Scientist: The target is a bacterial N-acetyltransferase: MKNGFTISTDKNKLDVDTIHDYLCNRSYWGKGRTIEVVQKSIDHSLCFGVYDENDHFFGFARVVTDYTVFAYLMDLFILEPYRNRGIGKKLVDHIVNDASFTDIRFWRLDTMDAHGLYRKYGFKEPARPERIMEKRKISN

The starting antibody Fv is: VH: QVQLQQSGPELVKPGASVKISCKASGYNFIEYAMNWVKQRPGQGLEWIGRIMIYNDDKNYSEKFKGKATLTADKSSSTAYMHLSSLTSVDSAVYFCARESSSGVSDDTDIYWGQGTSVTVSS VL: DILLTQSPAILSVSPGERVSLSCRASQSINLYLHWYQQRTNGSPRPLIKYAPQSQSGIPSRFSGSGSGTDFTLNINSVESEDIADYFCQQTKKLPYTFGAGTKLELK

Computed backbone of the complex, before any changes:
């Protein structure tokens, strides 16, 4: 791959089929999402696509947010062939330092494997995990 | 250092079953998928299936549905493949192989086990 | 299923020669192509991953190129320990598939 890439929030540029395939078939977290679920998630999020100099999609993230209090970073990935170039770090950097999020008081994310990456940008294990609750839909 | 250590050779009779293990070390087991591959001389390499360790998602080659069953034990960092109803065509070397399932990890290196020989004879 | 066609089937070389091994996919696999070395009675050894990327610890004389359907493994200066079978694999689409291999042998 060439050295150049761009990050865009233009949803019309997103490669939804590749996003769906990645989440469902390659990621450890996205099993079972239909393309309709993926599209609806995109519609209700601020989405970031990563593109090479030929506008080929190779990376993604979405933020669920009200732009003032809360942001939840989700579904961040770089396709495997484009790893080892620091692009994942630059994507996180771009997102968390975007001027439109200056008022965000509170960010969250879930990760199994990328704690070191996110810690560089101020994410930490919850100081009071006992105050965090979740409700999971009962499956099957 | 990443290692995939497979169980030893198996000599079995037709109709029997075998369970091959693949013990992983040197990395976080649940961050990766585990593939299984069959190799017979003259037949090349055949992909059997894949298990995503984190969520137990499994995909099988159509040829091996009903023949192979993939499982994993997160607490022992061990993946397993069970082969049932063995016949002579199942005599082969079987490999496990690690594949990235992380969204952003720079560790995309591929690792294979040393192989487990299964011989089915009367 | 995606068919991978490797050529040549057998390649005879002298030490020090530069060699190129071909792998052609029946449909685009983008960059999801990997190269393996397998010595007699050994397990497959990853050399190149995701088309041009080197596996950690692999000598620099091995390199990969290509995208889409046409891929090449290069060995810049063959050494005697490079005598082996070489296989390509795609991981773009399930079921994953392998080429039939190229046998590299000494003249």

Where does it sit?

Colleague: Mostly on loops, around target S27 to K31, L76 to R85 and M112 to A114, with helical Y22, N25, R26 and L117 alongside. Antibody residues carry H: or L: for heavy or light, numbered sequentially along each chain; unprefixed residues are the target's. Structures and binding effects alike are evaluated in silico, not measured.

Scientist: What does the mutant H:R50->A/H:Y54->K do?

Colleague: It underperforms the starting design in silico. In CDR-H2, alanine loses the arginine's hydrogen bond to the N25 backbone. Lysine keeps the tyrosine's contacts with Y28 and M112 and reaches D113, but H:S102 loses its bonds to D113 and R83. Either swap could be responsible.

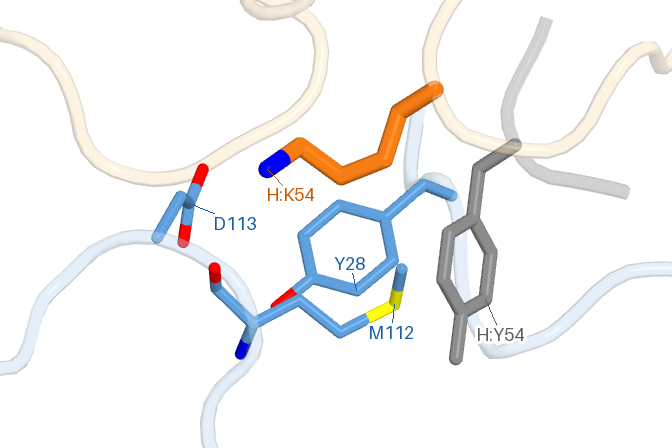
H:Y54->K beside Y28, M112 and D113, with the old side chain gray, the new one orange and target residues blue. In every panel, a dashed line is a polar contact in that particular model; the description keeps to bonds found in a majority of the models.

Scientist: And H:S101->D/L:Y32->K?

Colleague: Predicted binding is sharply reduced, with no reliable placement of the antibody. In the starting design, H:S101 in CDR-H3 bonds backbone to backbone with Y28, while L:Y32 in CDR-L1 rests against R26 and P81 and hydrogen-bonds to E80. New charges may suit these spots poorly, but there are no trustworthy contacts to check.

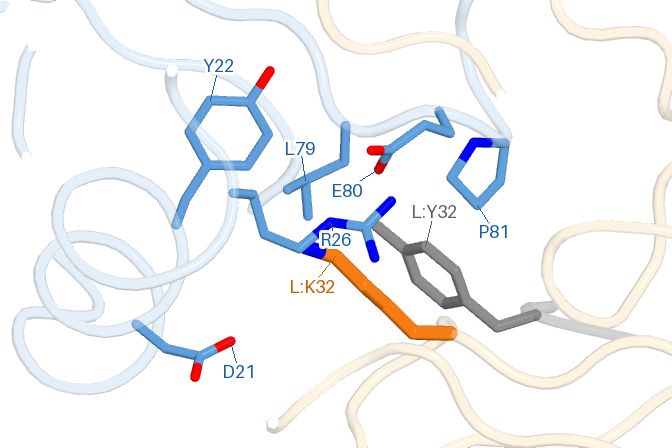
L:Y32->K with nearby R26, E80 and P81.

Scientist: What about H:G103->T/L:Y32->I?

Colleague: It underperforms by a wide margin in silico, again without a dependable structure. The CDR-H3 glycine bonds through its backbone to I78 and R83, where a branched side chain might crowd it. Isoleucine also lacks the hydroxyl that L:Y32 offers E80.

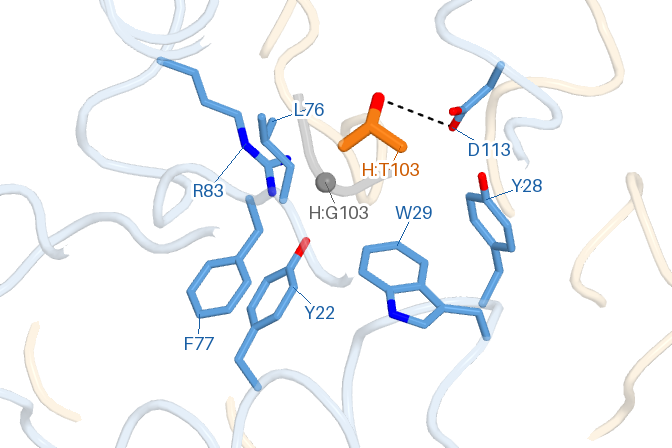
H:G103->T among Y22, W29, L76 and R83.

Scientist: How does H:S101->Y/L:L31->T fare?

Colleague: Predicted binding is reduced. Tyrosine lies against Y28 and M112 but gives up the serine's backbone bond to Y28. In CDR-L1, leucine covers P81 and Y82, whereas threonine reaches only P81. The added ring apparently fails to repay those losses.

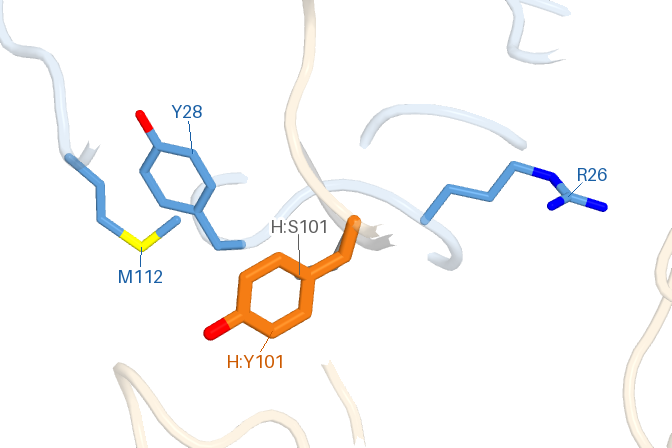
H:S101->Y near R26, Y28 and M112.

Scientist: And H:V104->A/L:Y32->H?

Colleague: That underperforms in silico. Alanine gains a backbone bond to D113 but loses the valine's hydrophobic contact with L76 and L117. Histidine keeps P81 while letting go of R26 and E80, and the bonds around H:S102 rearrange. Both smaller side chains probably leave useful surface uncovered.

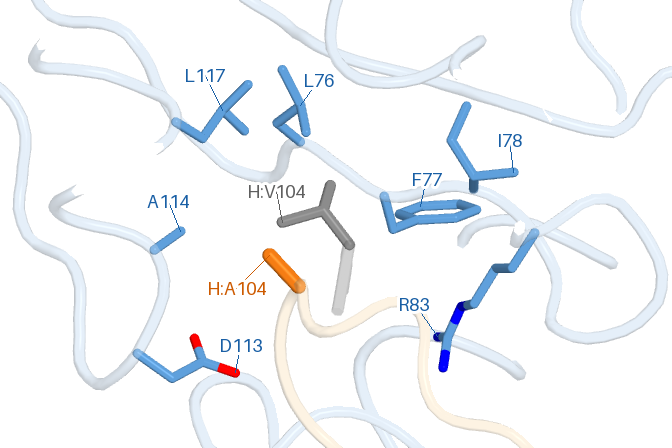
H:V104->A near L76, D113 and L117.

Scientist: What happens with L:K49->Y/L:K92->Y?

Colleague: Predicted binding drops. Framework position L:49 goes from no stable contact to grazing N84, and L:92 in CDR-L3 keeps its backbone bond to R26. Farther off, H:S102 loses its bonds to Y22, R83 and D113, though its neighbors pick up the Y22 and R83 contacts. The cost may be indirect.

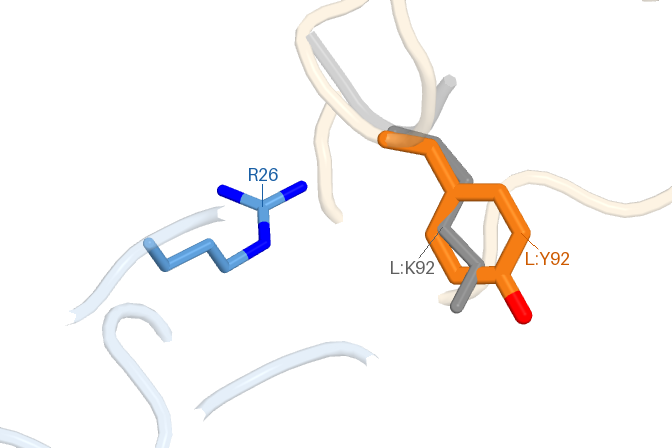
L:K92->Y beside R26.

Scientist: What about H:G103->T/H:S105->R?

Colleague: It underperforms in silico. Threonine preserves the backbone bonds to I78 and R83 and adds W29 and D113, so it can fit here, which casts suspicion on L:Y32->I in the earlier pairing. Arginine trades the serine's backbone bond to R83 for contact with D113. Losing that anchor or straining the loop could explain the decline.

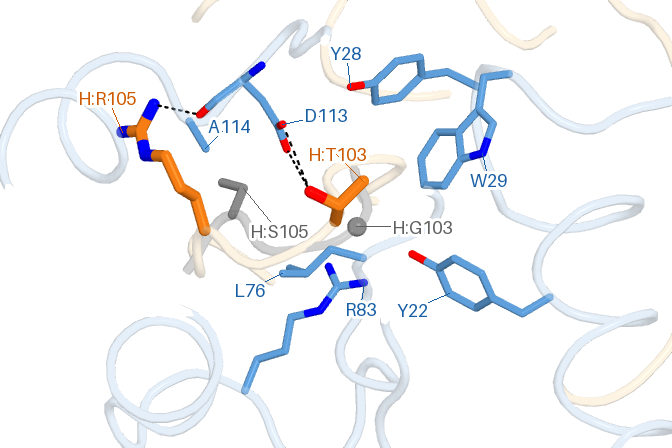
H:G103->T/H:S105->R with W29, R83 and D113.

Scientist: And H:Y54->D/H:G103->I?

Colleague: Predicted binding is greatly reduced, and the complex cannot be modelled with confidence. Aspartate replaces the ring lying against Y28 and M112 with a negative charge near D113. Isoleucine adds bulk where glycine holds the backbone close to I78 and R83. Both are plausible causes.

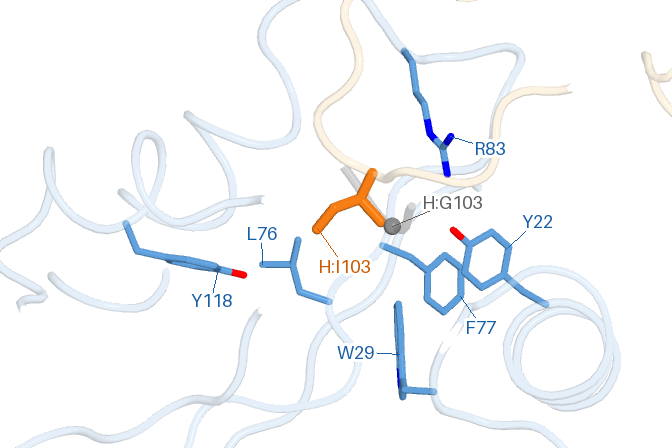
H:G103->I amid Y22, W29, L76 and R83.

Scientist: How about H:E31->T/H:D56->G?

Colleague: It outperforms the starting design in silico and becomes the current lead. The CDR-H1 glutamate sits close to the likewise negative D113; neutral threonine removes that repulsion and also touches Y28 and M112. H:N28 gains a bond to the M112 backbone, while H:N55 exchanges its Y28 bond for contact with K31. Charge relief is the likely explanation, although H:56, with no stable target contact either way, could help through loop shape.

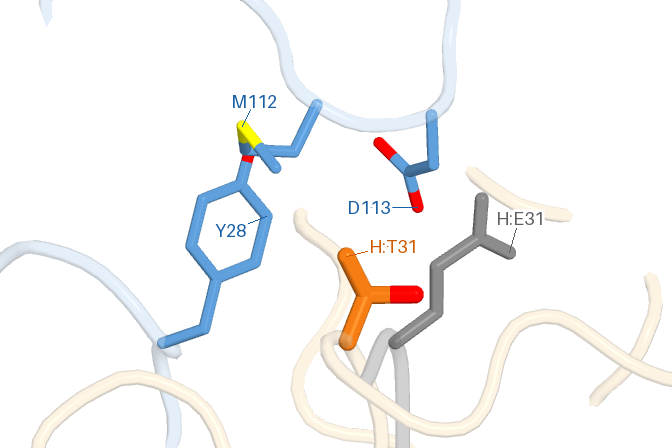
H:E31->T beside Y28, M112 and D113.

Scientist: On that lead, what does H:V104->F/L:Y50->D do?

Colleague: Predicted binding is reduced. Phenylalanine keeps L76 and L117 and adds I78, G88 and A114, but contacts with R26, S27 and K31 shift or disappear elsewhere. In CDR-L2, aspartate still touches E80 and P81, now placing acid beside acid. Repulsion or a displaced CDR-H3 may outweigh the extra packing.

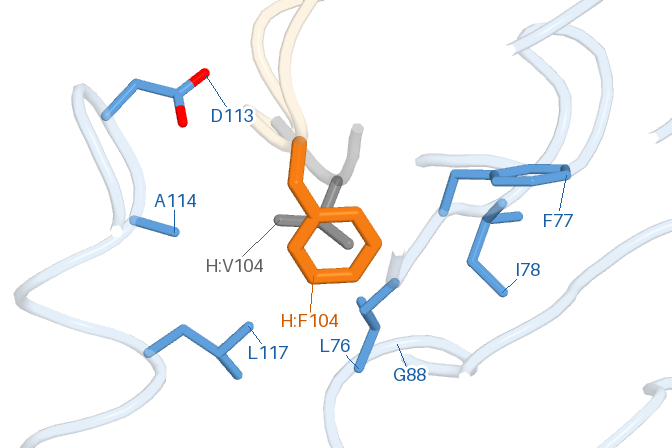
H:V104->F among L76, I78, G88, A114 and L117.

Scientist: And H:N28->T/L:Y32->N?

Colleague: It badly underperforms the current lead in silico. Threonine touches D113 but loses the asparagine's bond to the M112 backbone. At L:32, asparagine only brushes R26 and P81 and misses E80, presumably because it is too short to replace the ring.

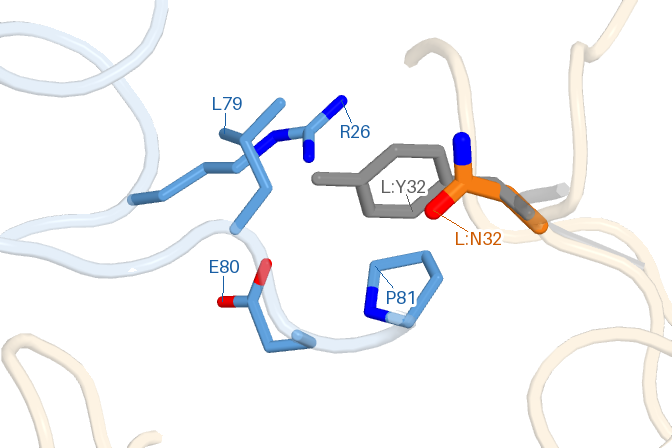
L:Y32->N near R26, E80 and P81.

Scientist: What about H:S100->N/L:K92->N?

Colleague: Predicted binding is improved, so both swaps carry forward in the current lead. The contacts don't explain it: H:100 in CDR-H3 still just skims R26, E80 and R83, and L:92 keeps its backbone bond to R26. Removing a positive charge near that arginine might help, but the tyrosine mutant removes it too and fares worse.

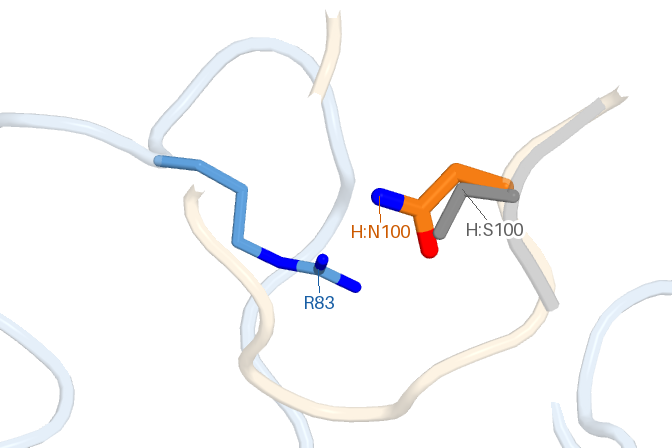
H:S100->N beside R83.

Scientist: How does H:S101->M/H:D106->E compare?

Colleague: Predicted binding is essentially unchanged, and the current lead stays. Methionine retains the backbone bond to Y28 and extends the serine's contacts with S27 and Y28 to R26. Glutamate, also in CDR-H3, still touches N84 but loses the aspartate's hydrogen bonds there. A gain and a loss may cancel.

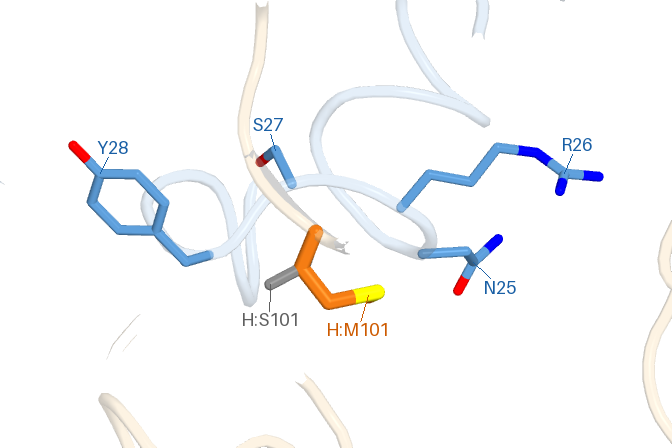
H:S101->M alongside R26, S27 and Y28.

Scientist: And H:I30->L/H:N55->H?

Colleague: This mutant outperforms in silico and takes over as the current lead. Leucine in CDR-H1 settles against M112, which isoleucine only grazes in the preceding lead. There H:N55 touches K31 and again bonds to the Y28 backbone; histidine instead bonds to the S27 backbone, lies against Y28, W29 and K31, and adds a backbone bond to K31. H:N100 also gains a bond to R83. A polar ring seems to suit this partly aromatic loop, though neither swap is tested alone.

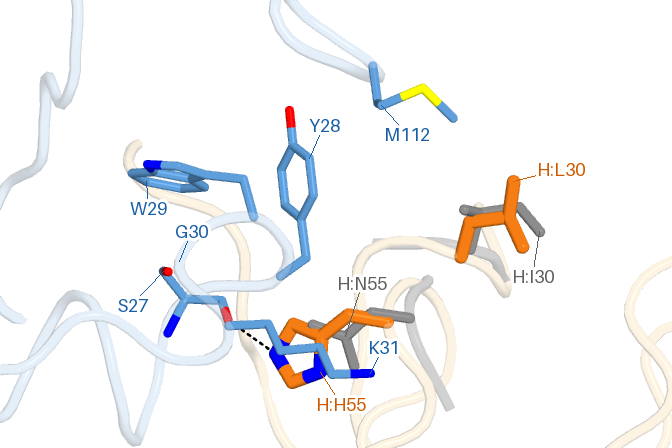
H:N55->H/H:I30->L with S27, Y28, W29, K31 and M112.

Scientist: What does H:T31->N/H:N100->D give?

Colleague: A large reduction in predicted binding. Asparagine loses the threonine's Y28 contact and the hydrogen bond it makes to D113 in the current lead. Aspartate turns the R83 hydrogen bond into a salt bridge but sits close to negative E80, which may offset the attraction. H:H55 also loses S27 and W29.

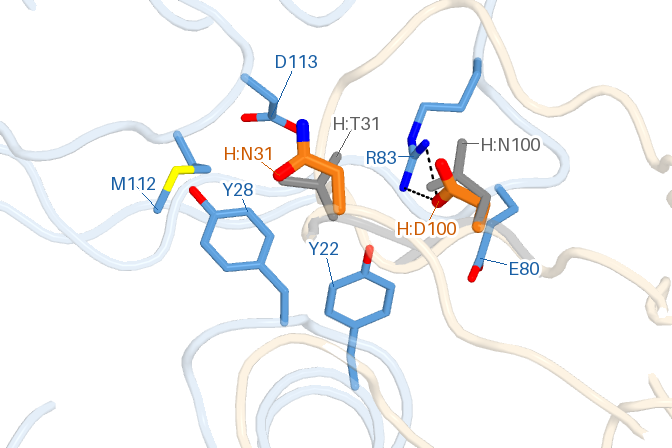
H:T31->N/H:N100->D near Y28, E80, R83 and D113.

Scientist: And H:D106->F/L:Y32->H?

Colleague: It strongly underperforms in silico. Phenylalanine keeps the contact with N84 and the bond from its own backbone, but cannot make the aspartate's side-chain bond. Histidine again holds P81 without R26 or E80. Both swaps remove polar anchors, which probably contributes.

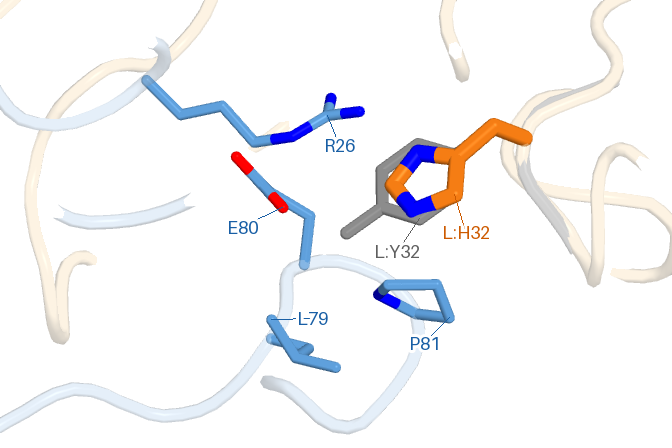
L:Y32->H near R26, E80 and P81.

Scientist: Which design is best overall?

Colleague: The current lead, carrying H:I30->L/H:E31->T/H:N55->H/H:D56->G/H:S100->N/L:K92->N. Its predicted binding is far better than at the start, and its interface is modelled with confidence: VH: QVQLQQSGPELVKPGASVKISCKASGYNFLTYAMNWVKQRPGQGLEWIGRIMIYHGDKNYSEKFKGKATLTADKSSSTAYMHLSSLTSVDSAVYFCARENSSGVSDDTDIYWGQGTSVTVSS VL: DILLTQSPAILSVSPGERVSLSCRASQSINLYLHWYQQRTNGSPRPLIKYAPQSQSGIPSRFSGSGSGTDFTLNINSVESEDIADYFCQQTNKLPYTFGAGTKLELK

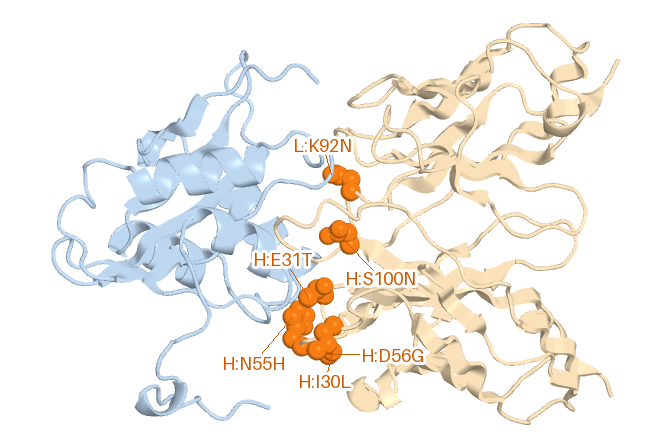
The whole final complex, with the target pale blue, the antibody pale orange and side chains changed from the start as orange spheres.

Scientist: So what does this target want from a binder?

Colleague: The predictions favor a CDR-H3 whose backbone can bond to Y22, Y28, I78, R83 and N84. That means small residues from H:S101 to H:G103 and at H:S105, although H:101 seems to tolerate methionine. They favor a mid-sized hydrophobe at H:V104 against L76 and L117, and aspartate at H:106 for N84.

Around M112 and D113, they favor neutral partners: H:N28, H:L30, H:T31 and H:Y54. The stretch from N25 to K31 suits the ring of H:H55, flanked by H:R50 bonding to N25 and H:D57 pairing with K31. On the light chain, L:Y32 spans R26, E80 and P81, supported by L:L31 and L:Y50, and every mutant replacing it underperforms in silico.

The predictions argue against acids beside E80 or D113, branched bulk at H:103, and trading hydrogen bonds for larger side chains. Since all the swaps come in pairs, each single-position preference remains an inference.